# What Does a DUF982 Surface Ask of an Antibody?

The target is a DUF982 domain-containing protein from Rhizobium: MLRVKRDSFGGPAGNAVPSLGEIGGRVFVLEAVATTALTRLLRHCAADGQTEHIEALRRAIERKCREANLPEAQIAAASEYAQELFKDAMERAGKTPVIGQ

The starting antibody Fv, numbered straight through each chain (H: heavy, L: light): VH: QVQLQHSGGGLEQPGGSLRISCAASGFIVGLHSMSWVRQAPGKGLQWVSTIKVVGGGLHYADSVRGRFTVSRDTSKNMVYLQMNSLRVEDTALYYCVKEGLGNTFWGQGTLVTVSS VL: DIQMTQSPATLSVSPGETVTLSCRASQSVYNQLAWYRHKAGQAPMILVSGASGRGSGAPARFSGSGYGTEFTLTITSLQSEDFAVYYCLQNLFTPYTFGQGTKVEVK

Every structure and every binding outcome below is a computational prediction; nothing was measured in the laboratory.

## 1. Two valines in CDR-H2

What happens if two neighbouring valines in CDR-H2 are cut down, as H:V53G/H:V54A? The variant is less likely to bind, by the model, so the starting antibody remains the working design. H:Val53 packs against the target's Glu84, and H:Val54 reaches Glu31, Tyr81, Glu84, Leu85 and Asp88. Afterwards H:Gly53 touches nothing steadily and H:Ala54 keeps only Tyr81. H:Asn103 also loses its hydrogen bond to Glu80. The likely cost is lost hydrophobic surface, though the two mutations can't be separated.

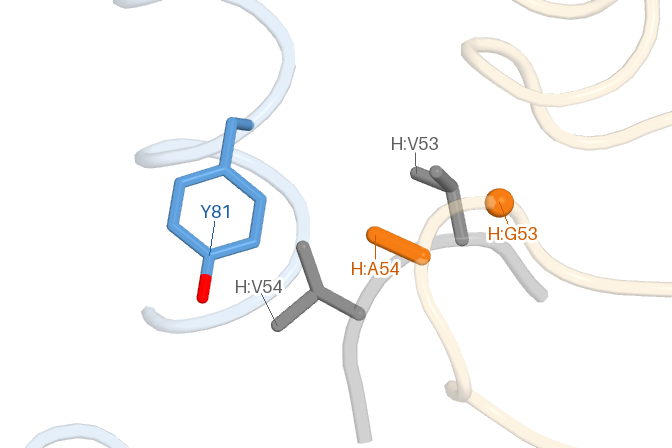
H:V53G and H:V54A beside the target's Tyr81, with old side chains in gray, new ones in orange and target residues in blue; the old binder is laid onto the new pose. In every panel, a dashed line is a polar contact in that particular model; the text goes by what most predictions agree on, which may be fewer bonds.

## 2. Three light-chain aromatics

Can the light chain trade aromatics, as L:Y30I/L:F93Y/L:Y96H? This comes out neutral in the prediction, and the working design stays. In CDR-L1, L:Tyr30 packs on the target's Gln50, while L:Ile30 packs on Met90 instead. In CDR-L3, L:Tyr93 keeps all the contacts of L:Phe93, with Glu91, Gly94 and Lys95. L:Tyr96 only grazes Lys87, and L:His96 leaves it. Tyrosine probably substitutes well at 93 because it is still a large aromatic.

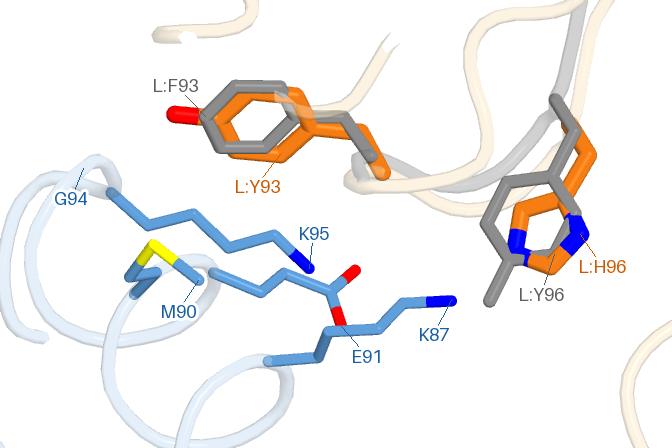
L:F93Y and L:Y96H near the target's Lys87, Met90, Glu91, Gly94 and Lys95.

## 3. Lysines in CDR-L3

The target's Glu91 is acidic, so would lysines help beside it, as L:Y30T/L:F93K/L:T94K? The variant is predicted to be strongly deleterious and is set aside. In the working design, L:Phe93 packs on Glu91, Gly94 and Lys95, L:Thr94 makes a backbone hydrogen bond to Glu91, and L:Tyr30 packs on Gln50. The model can't place the new interface reliably, so the replacement contacts are unknown. One plausible problem is added positive charge near the target's own Lys95.

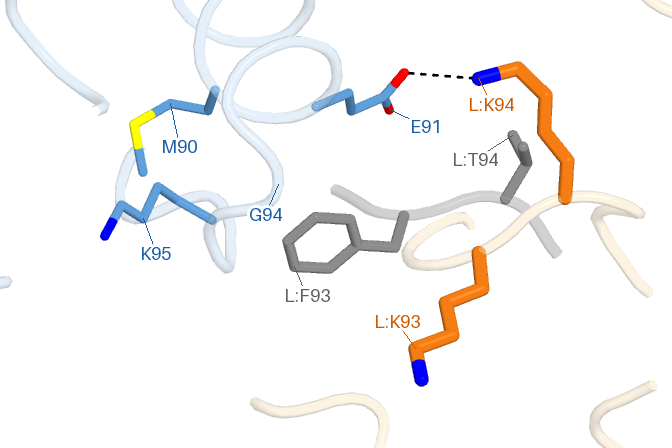
L:F93K and L:T94K with the target's Met90, Glu91, Gly94 and Lys95.

## 4. Isoleucine in CDR-H1, leucine in CDR-L1

What if two polar side chains become greasy ones, as H:S33I/L:Y30L? Binding is predicted to be far less likely, and the working design is unchanged. H:Ser33, in CDR-H1, hydrogen-bonds to the target's Glu84, and L:Tyr30 packs on Gln50. No trustworthy pose emerges for the variant. Isoleucine can't make a side-chain hydrogen bond, which may explain part of the drop, but the pairing leaves the blame open.

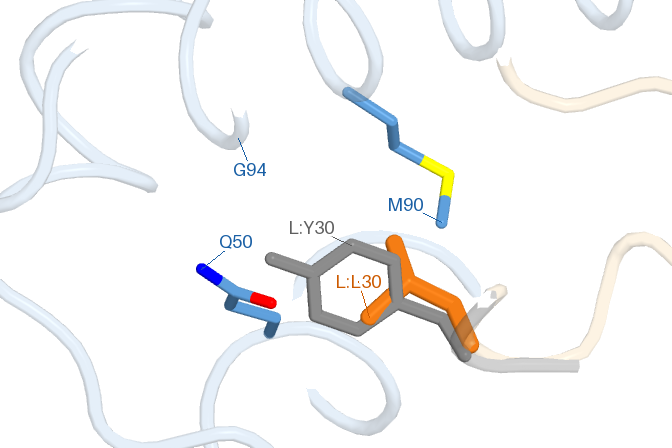
L:Y30L with the target's Gln50, Met90 and Gly94, the variant laid onto the earlier design's pose.

## 5. Asparagine in CDR-H1, tyrosine in CDR-L3

Would a polar replacement at H:33 fare differently, in H:S33N/L:L92Y? The model puts this variant far behind, and the working design carries on. H:Ser33 hydrogen-bonds to Glu84 of the target; L:Leu92, in CDR-L3, packs on Lys87, Met90 and Glu91. Again the predicted arrangement is too uncertain to read new contacts from it. Both newcomers are bulkier than the residues they replace, so crowding is a reasonable guess.

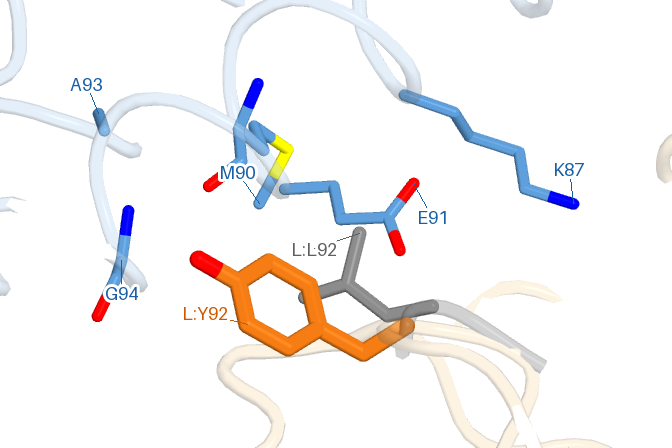
L:L92Y with the target's Lys87, Met90, Glu91, Ala93 and Gly94, the variant laid onto the earlier design's pose.

## 6. Three loops at once

How does the interface take H:G55P/L:N31Y/L:N91A, one mutation each in CDR-H2, CDR-L1 and CDR-L3? It is predicted to be heavily deleterious, and nothing is carried forward. Beforehand, H:Gly55 lies at the edge of Asp88 and Arg92 on the target, L:Asn31 makes slight contact with Met90, and L:Asn91 gives a backbone hydrogen bond to Lys87. The variant's binding mode is unresolved. Proline's rigidity could disturb CDR-H2, but the contacts don't settle the cause.

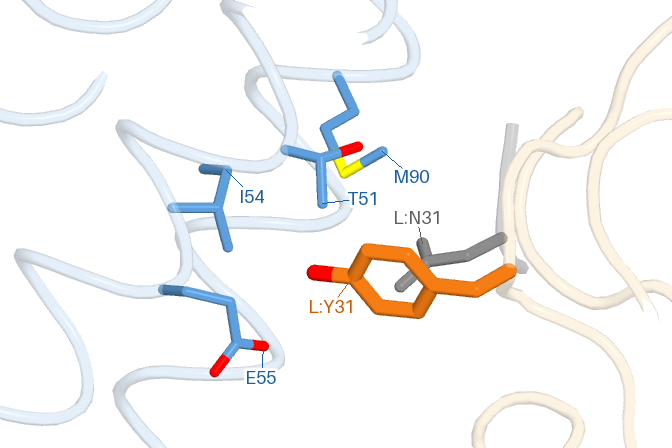
L:N31Y with the target's Thr51, Ile54, Glu55 and Met90.

## 7. Leucine in CDR-H2, histidine in CDR-L3

What if H:Gly55 gains a side chain and L:Thr94 a ring, as H:G55L/L:T94H? This variant is more likely to bind, by the model, and becomes the working design. H:Leu55 packs on the target's Phe28, Glu31 and Ala32 and adds a backbone hydrogen bond to Glu31. L:His94 keeps the backbone hydrogen bond to Glu91 while adding another hydrogen bond and packing there. These gains come despite lost salt bridges from H:Lys52 to Glu91 and from H:Lys98 to Glu80. Leucine probably helps by giving Phe28 and Ala32 a hydrophobic partner.

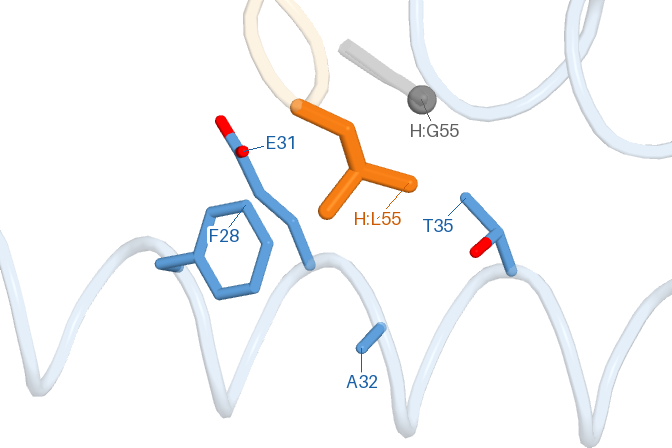
H:G55L with the target's Phe28, Glu31, Ala32 and Thr35, the old binder laid onto the new pose.

## 8. Threonine, leucine and proline

Can H:33 keep its hydroxyl and grow slightly, in H:S33T/L:Y30L/L:L92P? Predicted binding falls sharply, and the working design holds. H:Thr33 does keep the hydrogen bond to the target's Glu84. L:Leu30, however, retains only Ala47, where L:Tyr30 also packs on Met90 and hydrogen-bonds to Gln50. L:Pro92 gives up Met90, and the neighbouring L:Asn91 loses its backbone hydrogen bond to Lys87. Proline may be disturbing CDR-L3, though the trial doesn't isolate it.

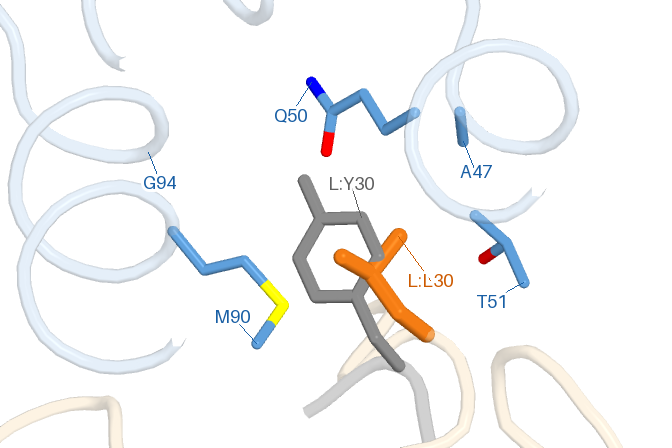
L:Y30L with the target's Ala47, Gln50, Thr51, Met90 and Gly94.

## 9. Larger aromatics in CDR-H3 and CDR-L1

Do bigger rings find something to hold, in H:L101F/L:N31W? The variant comes out ahead in the prediction and is the new working design. H:Leu101, in CDR-H3, makes only marginal contact with the target's Glu80 and Gln83; H:Phe101 packs on both, and on Glu84. L:Asn31 has no steady contact, whereas L:Trp31 packs on Thr51, Ile54 and Met90. Larger aromatic surfaces on both chains are a likely reason.

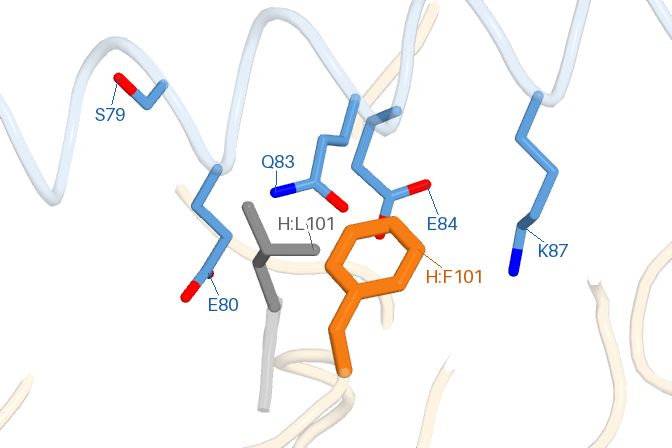
H:L101F with the target's Ser79, Glu80, Gln83, Glu84 and Lys87.

## 10. Two light-chain positions revisited

Are L:Trp31 and L:His94 essential, or can they revert, in H:I28P/L:W31N/L:H94T? The prediction is roughly level, so the working design stays. H:28 touches nothing on the target with either residue. L:Asn31 gives up packing on Thr51 and Ile54, leaving a trace of contact with Met90. L:Thr94 keeps both hydrogen bonds to Glu91 but not the packing. Elsewhere, H:Lys52 swaps a salt bridge with Asp88 for one with Glu91, and H:Phe101 adds Lys87. Such gains may offset the losses.

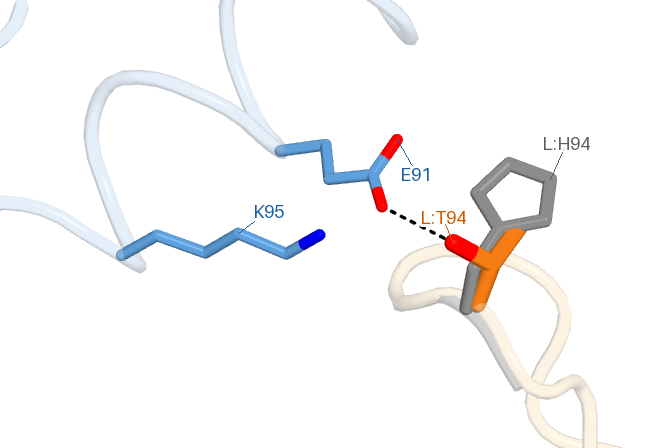
L:H94T with the target's Glu91 and Lys95.

## 11. Tyrosine, isoleucine and aspartate

What do H:S33Y/H:V54I/L:L92D do together? The variant is predicted to be far less likely to bind and is dropped. The working design has H:Ser33 hydrogen-bonded to the target's Glu84, H:Val54 packed on Glu84, Leu85 and Asp88, and L:Leu92 packed on Lys87, Met90 and Glu91. The new pose isn't dependable. Aspartate puts negative charge near Glu91 and removes a hydrophobic partner for Met90, a plausible part of the penalty.

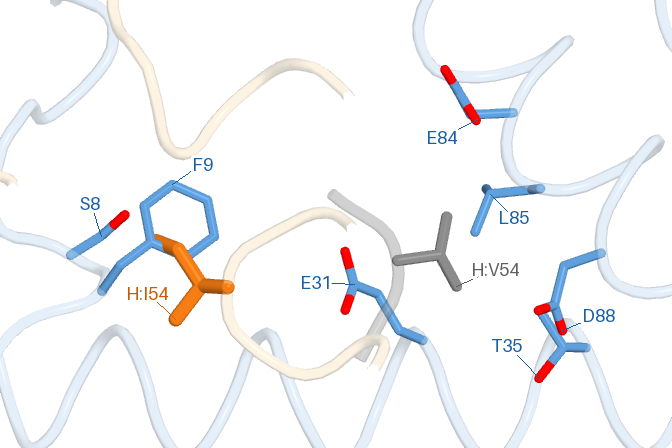
H:V54I with the target's Ser8, Phe9, Glu31, Thr35, Glu84, Leu85 and Asp88, the variant laid onto the earlier design's pose.

## 12. Polar and charged residues in two loops

Can idle glycines in CDR-H2 be put to work, in H:G56N/H:G57R/L:N91E? This is predicted to be beneficial and becomes the working design. H:Arg57 forms a salt bridge with the target's Asp88, although Arg92 sits nearby with like charge. H:Asn56 makes no steady contact. L:Glu91 preserves the backbone hydrogen bond to Lys87, and H:Lys52 shifts its salt bridge from Asp88 to Glu84. The new charge pairing at H:57 is the clearest candidate for the gain, not a proven one.

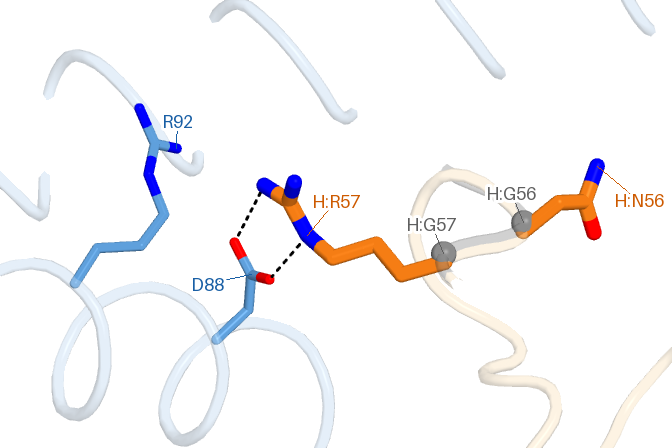
H:G57R and H:G56N with the target's Asp88 and Arg92.

## 13. Leucine and tyrosine in the light chain

Does the light chain still tolerate substitution, in L:Y30L/L:F93Y? The model sees no real difference, and the working design is kept. L:Leu30 still packs on the target's Met90 but loses Ala47 and the hydrogen bond to Gln50; L:Tyr67, in the framework, loses one to Thr51. L:Tyr93 again matches L:Phe93 against Glu91, Gly94 and Lys95. Preserved aromatic packing at 93 may help hold the prediction level.

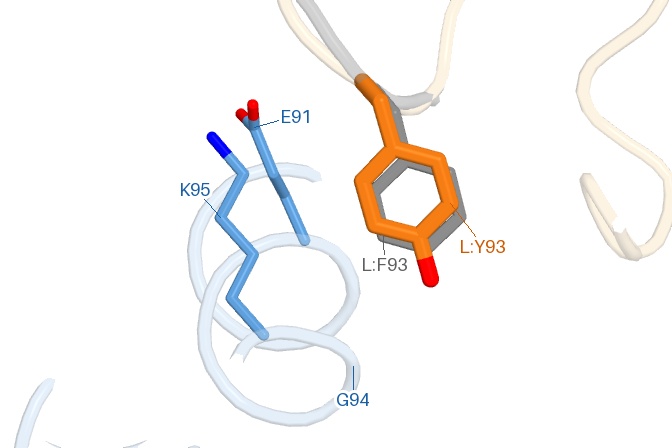
L:F93Y with the target's Glu91, Gly94 and Lys95.

## 14. Large aromatics in the heavy chain

If leucine works at H:55, does something bigger, in H:L55W/H:G100Y? Predicted binding drops steeply, and the working design stands. H:Trp55 packs on the target's Glu31 and Ala32 but loses Phe28 and the backbone hydrogen bond to Glu31. H:Tyr100, in CDR-H3, packs on Glu80, while H:Phe101 next door loses Glu80 and Glu84. The added bulk may be displacing better contacts.

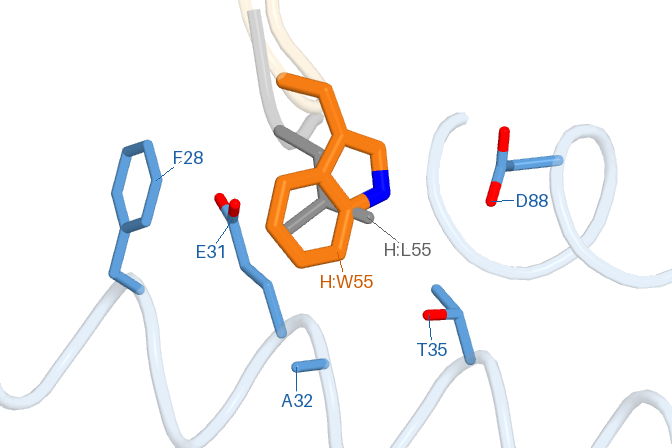
H:L55W with the target's Phe28, Glu31, Ala32, Thr35 and Asp88.

## 15. Exchanging leucine and valine

Does it matter which CDR-H2 position holds leucine and which valine, in H:V53L/H:L55V? By the model it does: the variant is much less likely to bind, and the working design is retained. H:Leu53 packs on the target's Tyr81 but not Glu84. H:Val55 keeps Glu31 alone, losing Phe28, Ala32 and the backbone hydrogen bond. H:Arg57 also loses its salt bridge with Asp88. Valine's shorter side chain may be too small for the site at H:55.

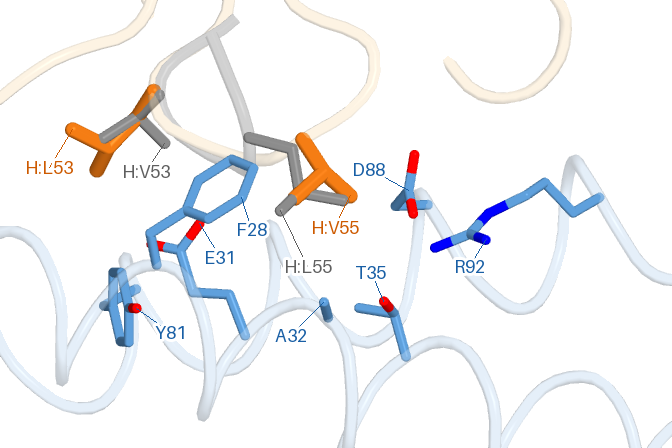
H:L55V and H:V53L with the target's Phe28, Glu31, Ala32, Thr35, Tyr81, Asp88 and Arg92.

## The design that remains

The best design overall is the variant from trial 12, predicted to bind far better than the start. It carries H:G55L, H:G56N, H:G57R, H:L101F, L:N31W, L:N91E and L:T94H: VH: QVQLQHSGGGLEQPGGSLRISCAASGFIVGLHSMSWVRQAPGKGLQWVSTIKVVLNRLHYADSVRGRFTVSRDTSKNMVYLQMNSLRVEDTALYYCVKEGFGNTFWGQGTLVTVSS VL: DIQMTQSPATLSVSPGETVTLSCRASQSVYWQLAWYRHKAGQAPMILVSGASGRGSGAPARFSGSGYGTEFTLTITSLQSEDFAVYYCLQELFHPYTFGQGTKVEVK

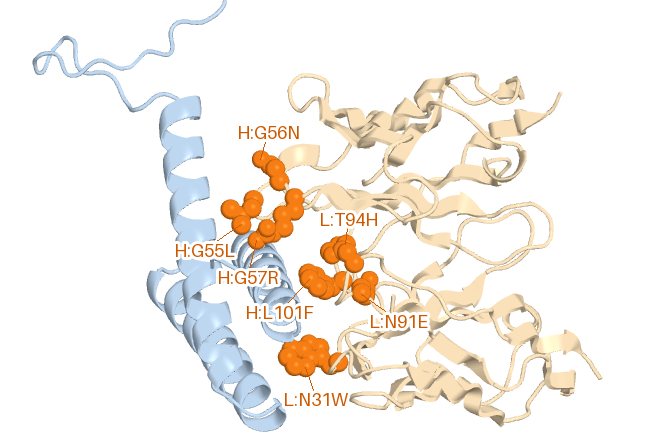
The whole final complex, with the target in pale blue, the binder in pale orange and the changed side chains as orange spheres.

## What this target wants from a binder

The predictions favor a heavy chain that combines hydrophobic packing with well-placed polar groups. In CDR-H2, keep valine at H:53 and H:54 and leucine at H:55, where proline, tryptophan and valine all appear in failing combinations. Arginine at H:57 can pair with the target's Asp88, and H:Lys52 can reach several acidic residues. In CDR-H3, phenylalanine at H:101 looks useful. Serine is the safest choice at H:33: every replacement tried is larger and falls far behind, even threonine, which keeps the hydrogen bond, though always alongside other mutations.

On the light chain, favor an aromatic at L:93, where phenylalanine and tyrosine look interchangeable, and leucine at L:92. L:30 tolerates isoleucine or leucine in some contexts. Tryptophan at L:31 and histidine at L:94 arrive with gains, yet reverting both costs little in combination, so neither looks essential. L:91 contributes through its backbone, and glutamate is compatible with that.

What to avoid is lysine at L:93 and L:94, proline or aspartate at L:92, and bulk added to CDR-H2 or CDR-H3 without room for it. Most of these warnings come from combined mutations, so they are cautions to test one at a time rather than settled rules.